# Mutating a nanobody against ORF139

Target, ORF139: MERLDRDKALEILNKTSIVLQNQEDFNVSEVRDVYGAKCVTIGYDTEDYFLIYDNNKLTLNSKPNDSGFDNTVTVNSFEDILNTIGEED

Starting nanobody, numbered sequentially rather than by an antibody scheme: QVQLQESGGGLVQPGGSLRLSCAASGSGFFILGMGWYRQAPGKQREQVATIRGKRTKEYADSVKGRFTISRDNAKNTVYLQMNSLKPEDTAVYYCNADFLDDSGETGDSWGQGTQVTVSS

In silico complex, binder last:
């Protein structure tokens, strides 16, 4: 898994927030700072996703548990984010 | 853009069953919802069943209890299980998909249709 440049990661975070906020099927946050990481929260259907940039990696996280997430996927583009959400059961 | 391919139509006797499939293909899209519509000769196209998101289903009153829509999100495919078929179900069945592209724009696409004929 390759590291993702911070400027590119912020571009993806901002695009995801702005584009999906315009779609009534999604409930999407602004880009936030959460414990030193950049985060966008994405609600779709019955699931919440947490798009997190931390440690030079952009991950799409879901199914929270006591210590983190049961599902974490490294993503490198807006297309990766949409494909991951679209393919999840 | 998004191309839809229907399959599963055919000739069946009253009381029989058919399963329609519709696969979405292409790149750079996210499927918001899919559905089945039908058009009998001389009639307007009507909604039969739709699924939005992963689980939100709507059915026409005339097919409730007999037809079931389902979706395989990993394959971008929607299915219509048609049970207890009646002659009045005879029509061309069209698949429709609402999608979001990589640019953040929405659109929809239609399949070419598959014929379902219910006759003795």
């Amino acid at each position: 898994m390759e590291r993702l440049d911070r400027d590119k990661a912020l571009e993806i975070l901002n695009k995801t927030s702005i584009v999906l906020q315009n779609q009534e099927d999604f409930n999407v946050s602004e880009v936030r700072d959460v414990y030193g990481a950049k985060c966008v929260t994405i609600g779709y259907d019955t699931e919440d996703y947490f798009l997190i940039y931390d440690n030079n990696k952009l991950t799409l996280n879901s199914k929270p548990n006591d210590s983190g997430f049961d599902n974490t996927v490294t993503v490198n583009s807006f297309e990766d984010i949409l494909n991951t959400i679209g393919e999840e059961d | 853009q998004v191309q839809l391919q229907e399959s599963g139509g055919g000739l069946v006797q009253p009381g029989g069953s058919l399963r329609l499939s519709c696969a979405a293909s292409g790149s750079g899209f996210f499927i918001l919802g899919m559905g089945w519509y039908r058009q009998a000769p001389g009639k307007q196209r009507e909604q039969v069943a739709t699924i939005r998101g992963k689980r939100t289903k709507e059915y026409a009153d005339s097919v409730k209890g007999r037809f079931t829509i389902s979706r395989d999100n990993a394959k971008n495919t929607v299915y219509l299980q048609m049970n207890s078929l009646k002659p009045e179900d005879t029509a061309v069945y069209y698949c429709n998909a609402d999608f979001l592209d990589d640019s953040g724009e929405t659109g929809d696409s239609w399949g070419q249709g598959t014929q379902v004929t219910v006759s003795s």

All structures and binding outcomes here are computational predictions, and none has been measured.

## 1. Position 30

Is the nanobody with methionine in place of Phe30, in CDR1, a weaker or stronger partner for the target?

Result: Much stronger, the prediction suggests. Methionine nestles against the same target residues as phenylalanine: Phe26, Tyr44, Leu82, Ile85 and Gly86. Its flexible chain may fit this largely hydrophobic patch better than a rigid ring. Elsewhere, the binder's Gly28 gains a backbone hydrogen bond to target Glu79, while its Leu32 and Asn73 reach target Phe26 and Glu87, respectively. This mutant becomes the template, the design on which further mutations are made.

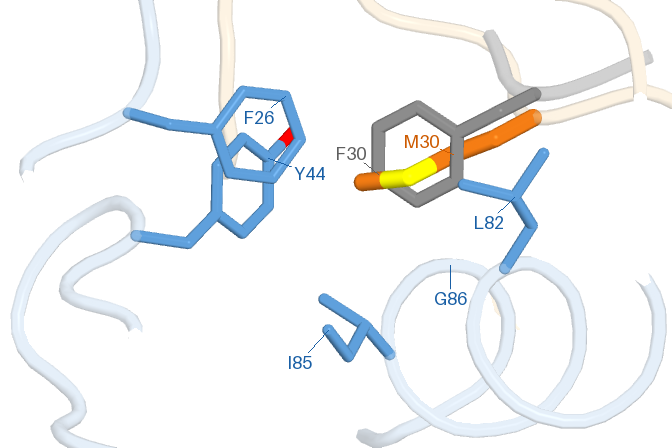
Methionine in place of Phe30, with the old side chain gray, the new one orange, and target Phe26, Tyr44, Leu82, Ile85 and Gly86 blue. The close-ups each come from a single predicted structure, whose polar contacts are dashed; a bond that most other predictions lack is treated as absent in the text.

## 2. Positions 32, 54 and 101

Is a mutant with phenylalanine in place of Leu32 (CDR1), proline in place of Lys54 (CDR2) and glutamine in place of Asp101 (CDR3) a better binder than the template?

Result: No, it is predicted to be far poorer, and it cannot be placed reliably on the target. In the template, Leu32 touches target Phe26, Lys54 hydrogen-bonds to target Asp45 and Asp89, and Asp101 only grazes the surface. Proline could disturb the backbone bond to Asp45, but no single mutation can be blamed.

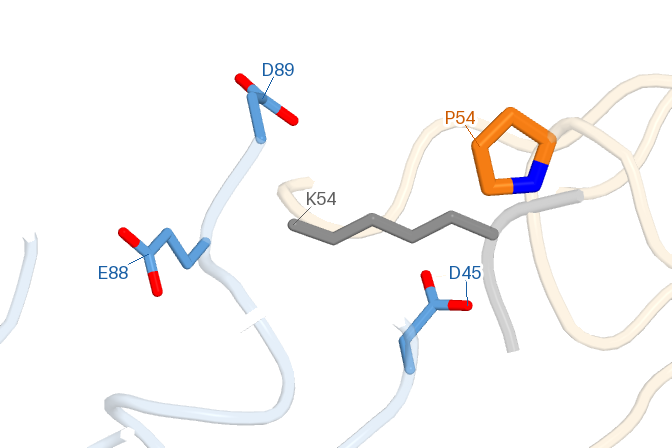
Proline in place of Lys54, overlaid on the template's pose, with target Asp45, Glu88 and Asp89.

## 3. Position 102

Does tryptophan in place of Asp102, in CDR3, weaken or strengthen binding?

Result: It weakens predicted binding. Tryptophan removes a negative charge beside target Glu79 and lies against both Glu79 and Leu82. However, the backbone hydrogen bond to target Lys15 disappears, as does the one from binder Gly28 to Glu79. The bulky ring may shift the loop at a cost that new packing elsewhere cannot repay.

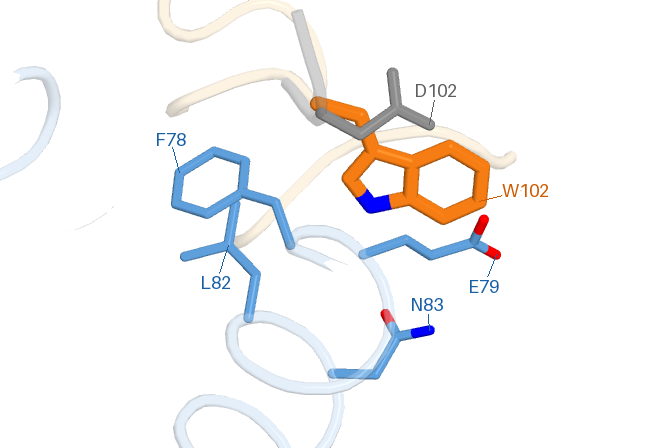
Tryptophan in place of Asp102, with target Phe78, Glu79, Leu82 and Asn83.

## 4. Positions 28, 31 and 52

Is binding gained or reduced with glutamine in place of Gly28 and proline in place of Ile31, both in CDR1, plus leucine in place of Arg52 in CDR2?

Result: Sharply reduced in the prediction, with no dependable bound structure. Leucine cannot reproduce the salt bridge from Arg52 to target Asp25. The other mutations may reshape CDR1, where Gly28 bonds to target Glu79 and Ile31 brushes target Tyr44. These effects cannot be separated.

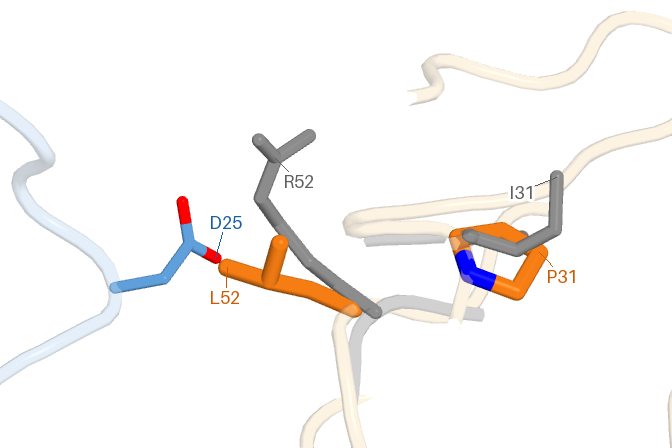
Leucine in place of Arg52 and proline in place of Ile31, overlaid on the template's pose, with target Asp25.

## 5. Positions 54, 99 and 102

Does binding go down when the nanobody has histidine in place of Lys54, tyrosine in place of Phe99 and valine in place of Asp102?

Result: Yes, computed binding falls steeply, and the mutant's position on the target is uncertain. In the template, Phe99 has no lasting target contact, whereas Lys54 and Asp102 both form hydrogen bonds. Histidine, shorter and mostly neutral, may suit the acidic region around target Asp45 less well than lysine, though it is not tested alone.

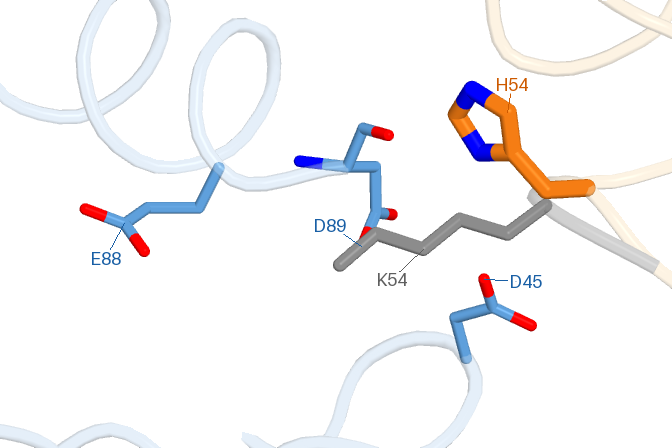
Histidine in place of Lys54, with target Asp45, Glu88 and Asp89.

## 6. Positions 54, 101 and 102

Should arginine in place of Lys54, threonine in place of Asp101 and valine in place of Asp102 leave the nanobody's binding intact, or change it?

Result: Change it for the better, as modelled. Arg54 keeps the contacts with target Asp45, adds packing against Tyr44 and a hydrogen bond to Tyr49, and bonds to the target backbone at Ile85 and Glu88 instead of Asp89. Thr101, like the aspartate, only skims target Phe78 and Leu82. Val102 retains the backbone bond to target Lys15 and rests against Glu79 without a repelling charge. Arginine's broader bonding and the relief of repulsion may both contribute. All three mutations enter the template.

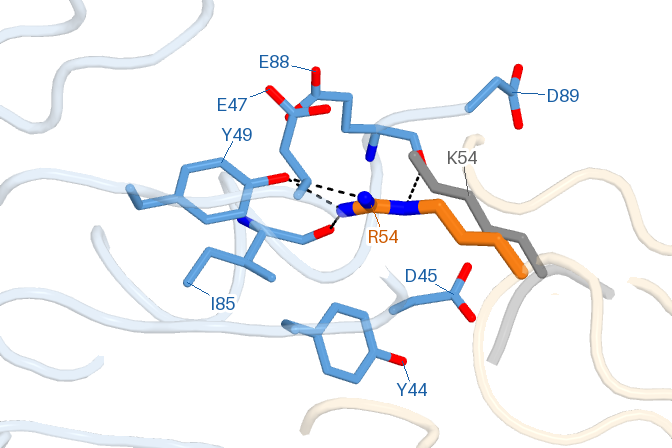
Arginine in place of Lys54, with target Tyr44, Asp45, Tyr49, Ile85, Glu88 and Asp89.

## 7. Position 98

Is the mutant with arginine in place of Asp98, in CDR3, a weaker or stronger partner?

Result: Weaker, according to the prediction. Asp98 has no persistent target contact, while arginine forms a salt bridge with target Asp25, so the contacts do not explain the decline. One possibility is competition with binder Arg52, which already pairs with Asp25.

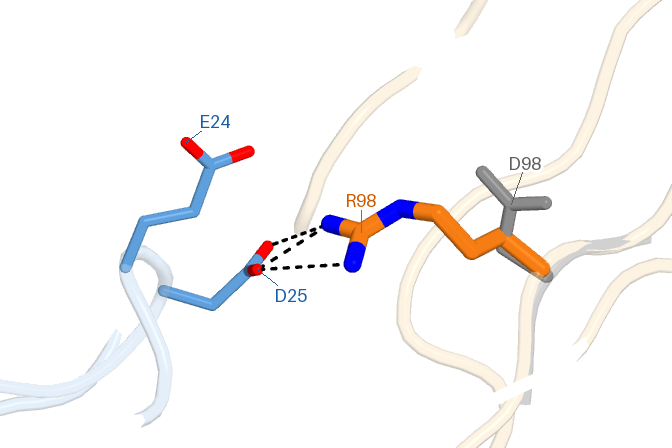
Arginine in place of Asp98, with target Glu24 and Asp25.

## 8. Positions 54, 55 and 106

Do alanine in place of Arg54 and asparagine in place of Arg55, in CDR2, with aspartate in place of Thr106, in CDR3, make a better binder?

Result: No, the computed binding is far poorer, and no trustworthy complex emerges. Alanine cannot supply the side-chain hydrogen bonds of Arg54, and asparagine cannot keep the salt bridge from Arg55 to target Asp45. Thr106 only brushes target Gln23. Together the mutations make the binder more negative, which probably suits this acidic surface badly.

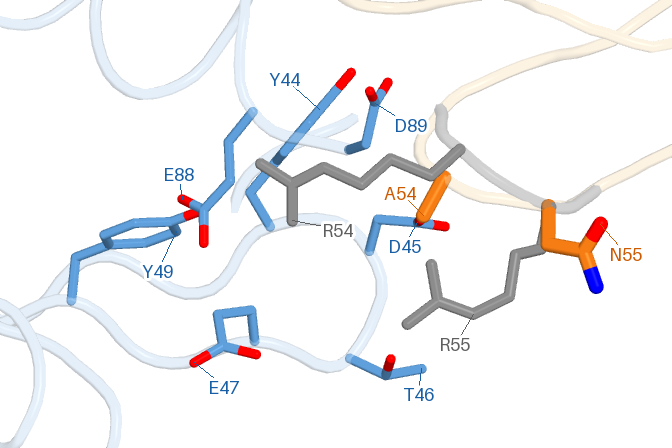
Alanine in place of Arg54 and asparagine in place of Arg55, overlaid on the template's pose, with target Tyr44, Asp45, Tyr49 and Glu88.

## 9. Position 100

Does valine in place of Leu100, in CDR3, weaken or strengthen binding?

Result: It weakens modelled binding. Leucine spans target Gln23 and Leu82, whereas valine keeps only Gln23. The shorter side chain apparently cannot reach its hydrophobic partner on the target helix.

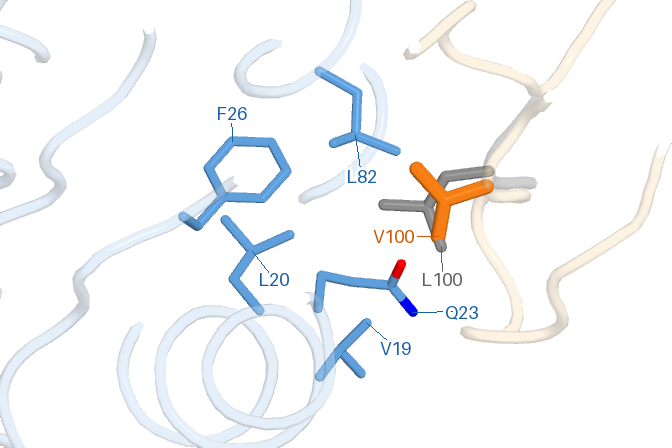
Valine in place of Leu100, with target Val19, Leu20, Gln23, Phe26 and Leu82.

## 10. Positions 106 and 108

Is binding gained or reduced with asparagine in place of Thr106 and threonine in place of Asp108, both in CDR3?

Result: Gained, by prediction. Where Thr106 hardly meets target Gln23, the longer amide of Asn106 forms a hydrogen bond with it. Neither residue at binder position 108 holds a target contact. The new bond is a plausible cause, although removing a negative charge may also help. Both mutations join the template.

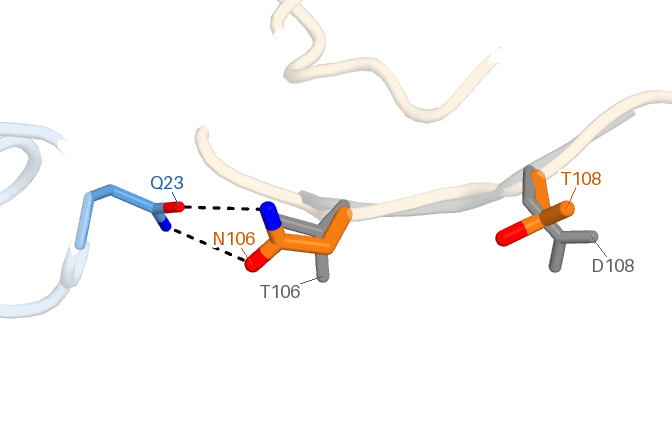
Asparagine in place of Thr106 and threonine in place of Asp108, with target Gln23.

## 11. Position 98

On this updated template, does binding go down with arginine in place of Asp98?

Result: Yes, predicted binding goes down. Arginine again makes a salt bridge to target Asp25 where aspartate has no stable contact. An attractive new pairing evidently need not improve the interface as a whole.

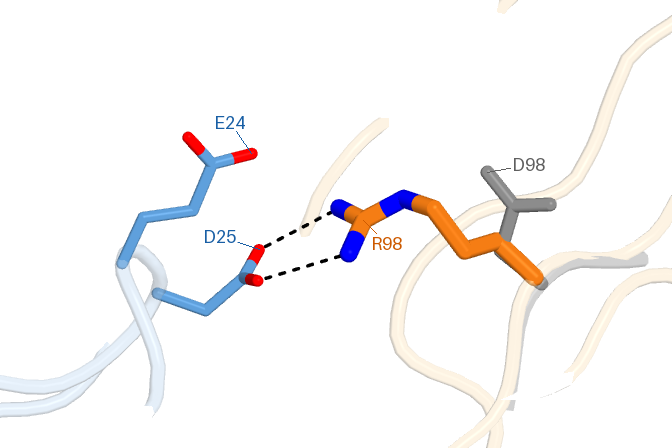
Arginine in place of Asp98, with target Glu24 and Asp25.

## 12. Positions 98 and 103

Should arginine in place of Asp98 together with glutamate in place of Ser103, also in CDR3, leave binding intact, or change it?

Result: Change it for the worse, as computed. Arg98 pairs with target Asp25, and position 103 has no consistent target contact before or after. Binder Arg54 gains packing against target Glu88, but a backbone-to-backbone hydrogen bond between framework Ala74 and target Glu87 is lost. Glutamate does not rescue the Arg98 mutant.

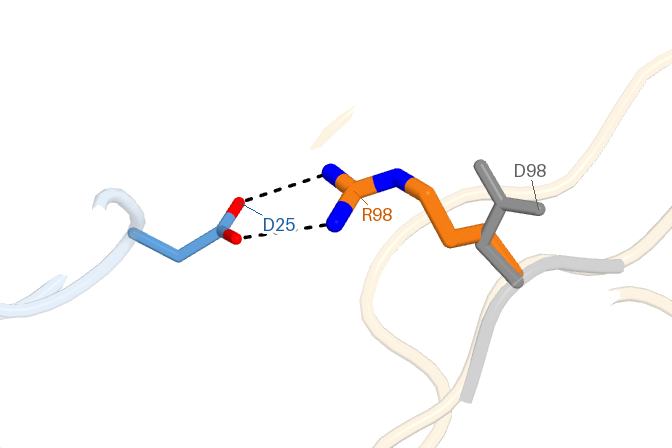
Arginine in place of Asp98, with target Asp25.

## 13. Positions 55 and 98

Is the nanobody with histidine in place of Arg55 and arginine in place of Asp98 a weaker or stronger partner?

Result: Much weaker, the model suggests. Arg55 only grazes target Asp45 in this template, while His55 lies against it and adds a backbone hydrogen bond. Arg98 again pairs with target Asp25. These gains do not explain the outcome. The drop is larger than with Arg98 alone, so positive charge at position 55 may matter even without close contact.

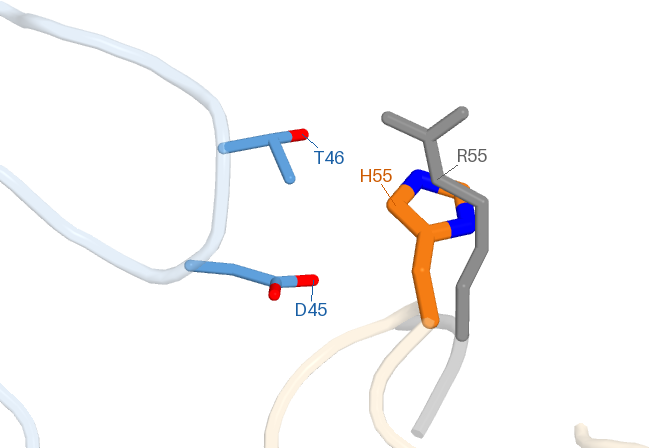
Histidine in place of Arg55, with target Asp45 and Thr46.

## 14. Position 32

Does valine in place of Leu32, in CDR1, weaken or strengthen binding?

Result: It is predicted to weaken binding. Leucine touches both Asp25 and Phe26 in a target loop, but valine reaches only Asp25. The bond between binder Ala74 and target Glu87 also disappears. Leucine's extra length probably matters for covering the aromatic ring.

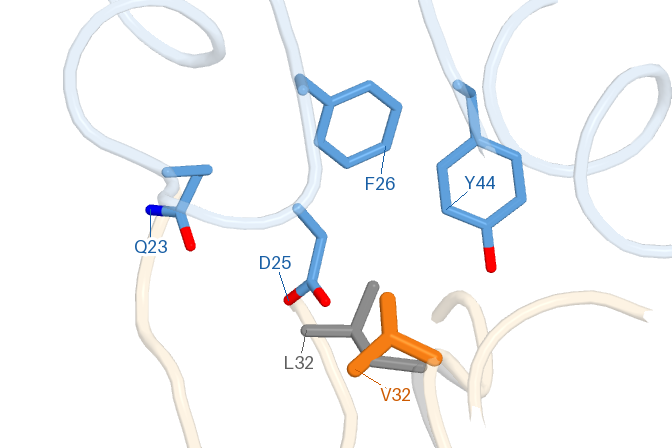
Valine in place of Leu32, with target Gln23, Asp25, Phe26 and Tyr44.

## 15. Positions 54, 100 and 106

Is binding gained or reduced when the nanobody has lysine in place of Arg54, isoleucine in place of Leu100 and glycine in place of Asn106?

Result: Greatly reduced, as modelled. Lys54 keeps the bonds to target Asp45, Ile85 and Glu88 but loses Tyr44 and Tyr49. Gly106 gives up the hydrogen bond to target Gln23, and binder Ala74 loses its bond to target Glu87. Ile100 retains leucine's partners, making the other two mutations likelier causes, though neither is isolated.

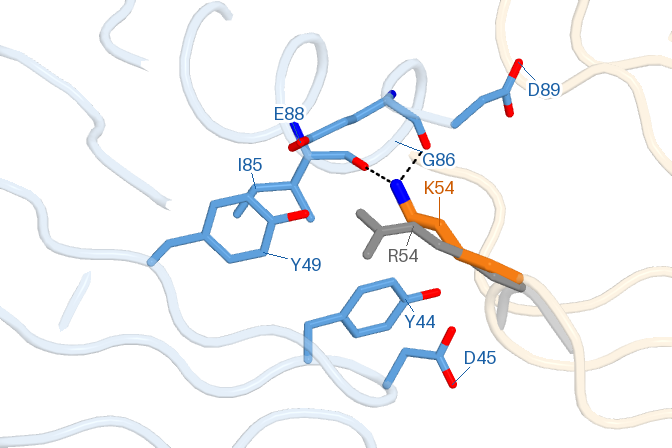
Lysine in place of Arg54, with target Tyr44, Asp45, Tyr49, Ile85 and Glu88.

## 16. Position 99

Does binding go down with tyrosine in place of Phe99, in CDR3?

Result: No, predicted binding stays about level. Neither ring engages the target consistently, so the added hydroxyl seems to matter little. The template keeps phenylalanine.

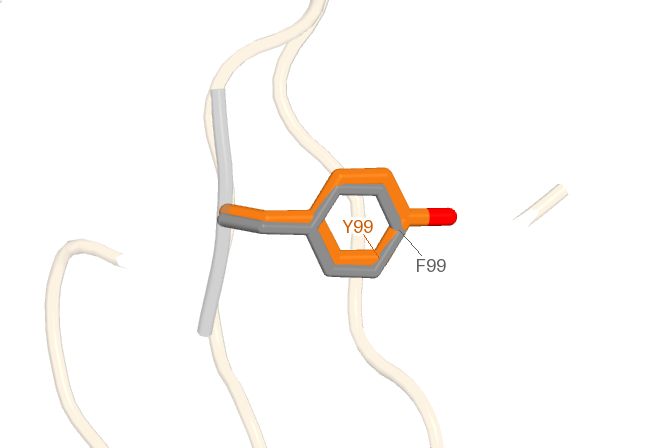
Tyrosine in place of Phe99, with no target residue near enough to be drawn.

## 17. Positions 32, 102 and 106

Should phenylalanine in place of Leu32, leucine in place of Val102 and aspartate in place of Asn106 leave the nanobody's binding intact, or change it?

Result: Change it greatly for the worse, by prediction, leaving no credible bound arrangement. In the template, Leu32 meets target Asp25 and Phe26, Val102 meets Lys15 and Glu79, and Asn106 bonds to Gln23. Larger side chains may crowd the first two sites, and aspartate adds charge against an acidic target, but their shares are unknown.

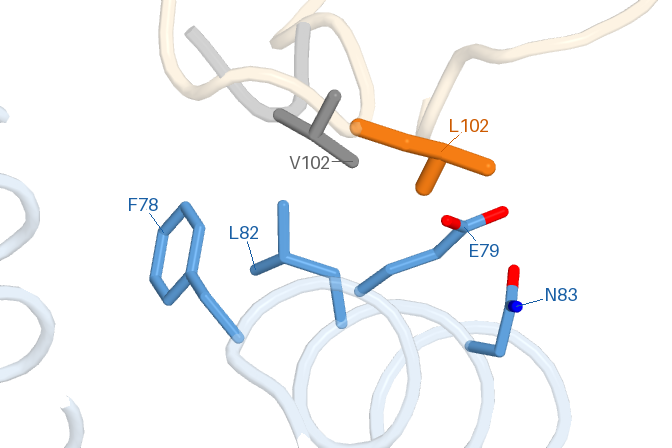
Leucine in place of Val102, with target Phe78, Glu79, Leu82 and Asn83.

## What ORF139 wants from a binder

The best design is mutant 10, which carries Met30, Arg54, Thr101, Val102, Asn106 and Thr108. Its interface is modelled with confidence, and it is predicted to bind far better than the starting nanobody.

Its sequence: QVQLQESGGGLVQPGGSLRLSCAASGSGFMILGMGWYRQAPGKQREQVATIRGRRTKEYADSVKGRFTISRDNAKNTVYLQMNSLKPEDTAVYYCNADFLTVSGENGTSWGQGTQVTVSS

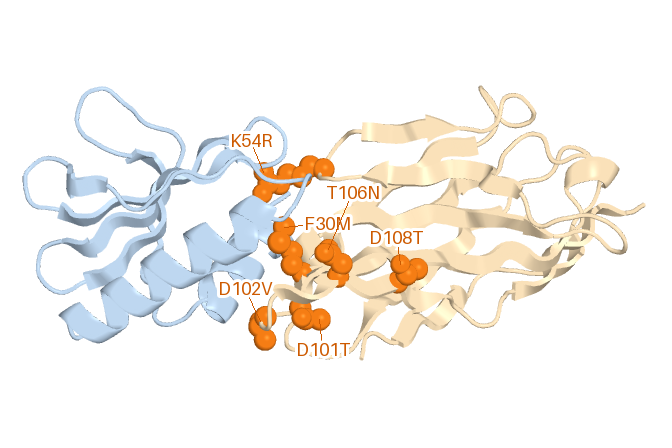
The whole final complex, with the target pale blue, the binder pale orange and side chains that differ from the start as orange spheres.

The predictions favor well-fitted hydrophobic side chains around target Phe26 and Leu82: flexible methionine at binder position 30, and leucine rather than the shorter valine at 32 and 100. They also favor a positive CDR2, with Arg52 pairing with target Asp25, Arg54 engaging target Tyr44, Asp45, Tyr49 and the C-terminal backbone, and Arg55 nearby.

In CDR3, the favored design sets a small, neutral Val102 beside target Glu79 and an amide, Asn106, against target Gln23, although both arrive alongside other mutations. Framework Asn73 and Ala74 add contacts along target Glu87 to Asp89.

The predictions argue against tryptophan at binder position 102 and against arginine at 98, despite its salt bridge. Less directly, since the evidence comes from combined mutations, they discourage stripping positive charge from CDR2, putting proline at 31 or 54, and using phenylalanine at 32 or aspartate at 106.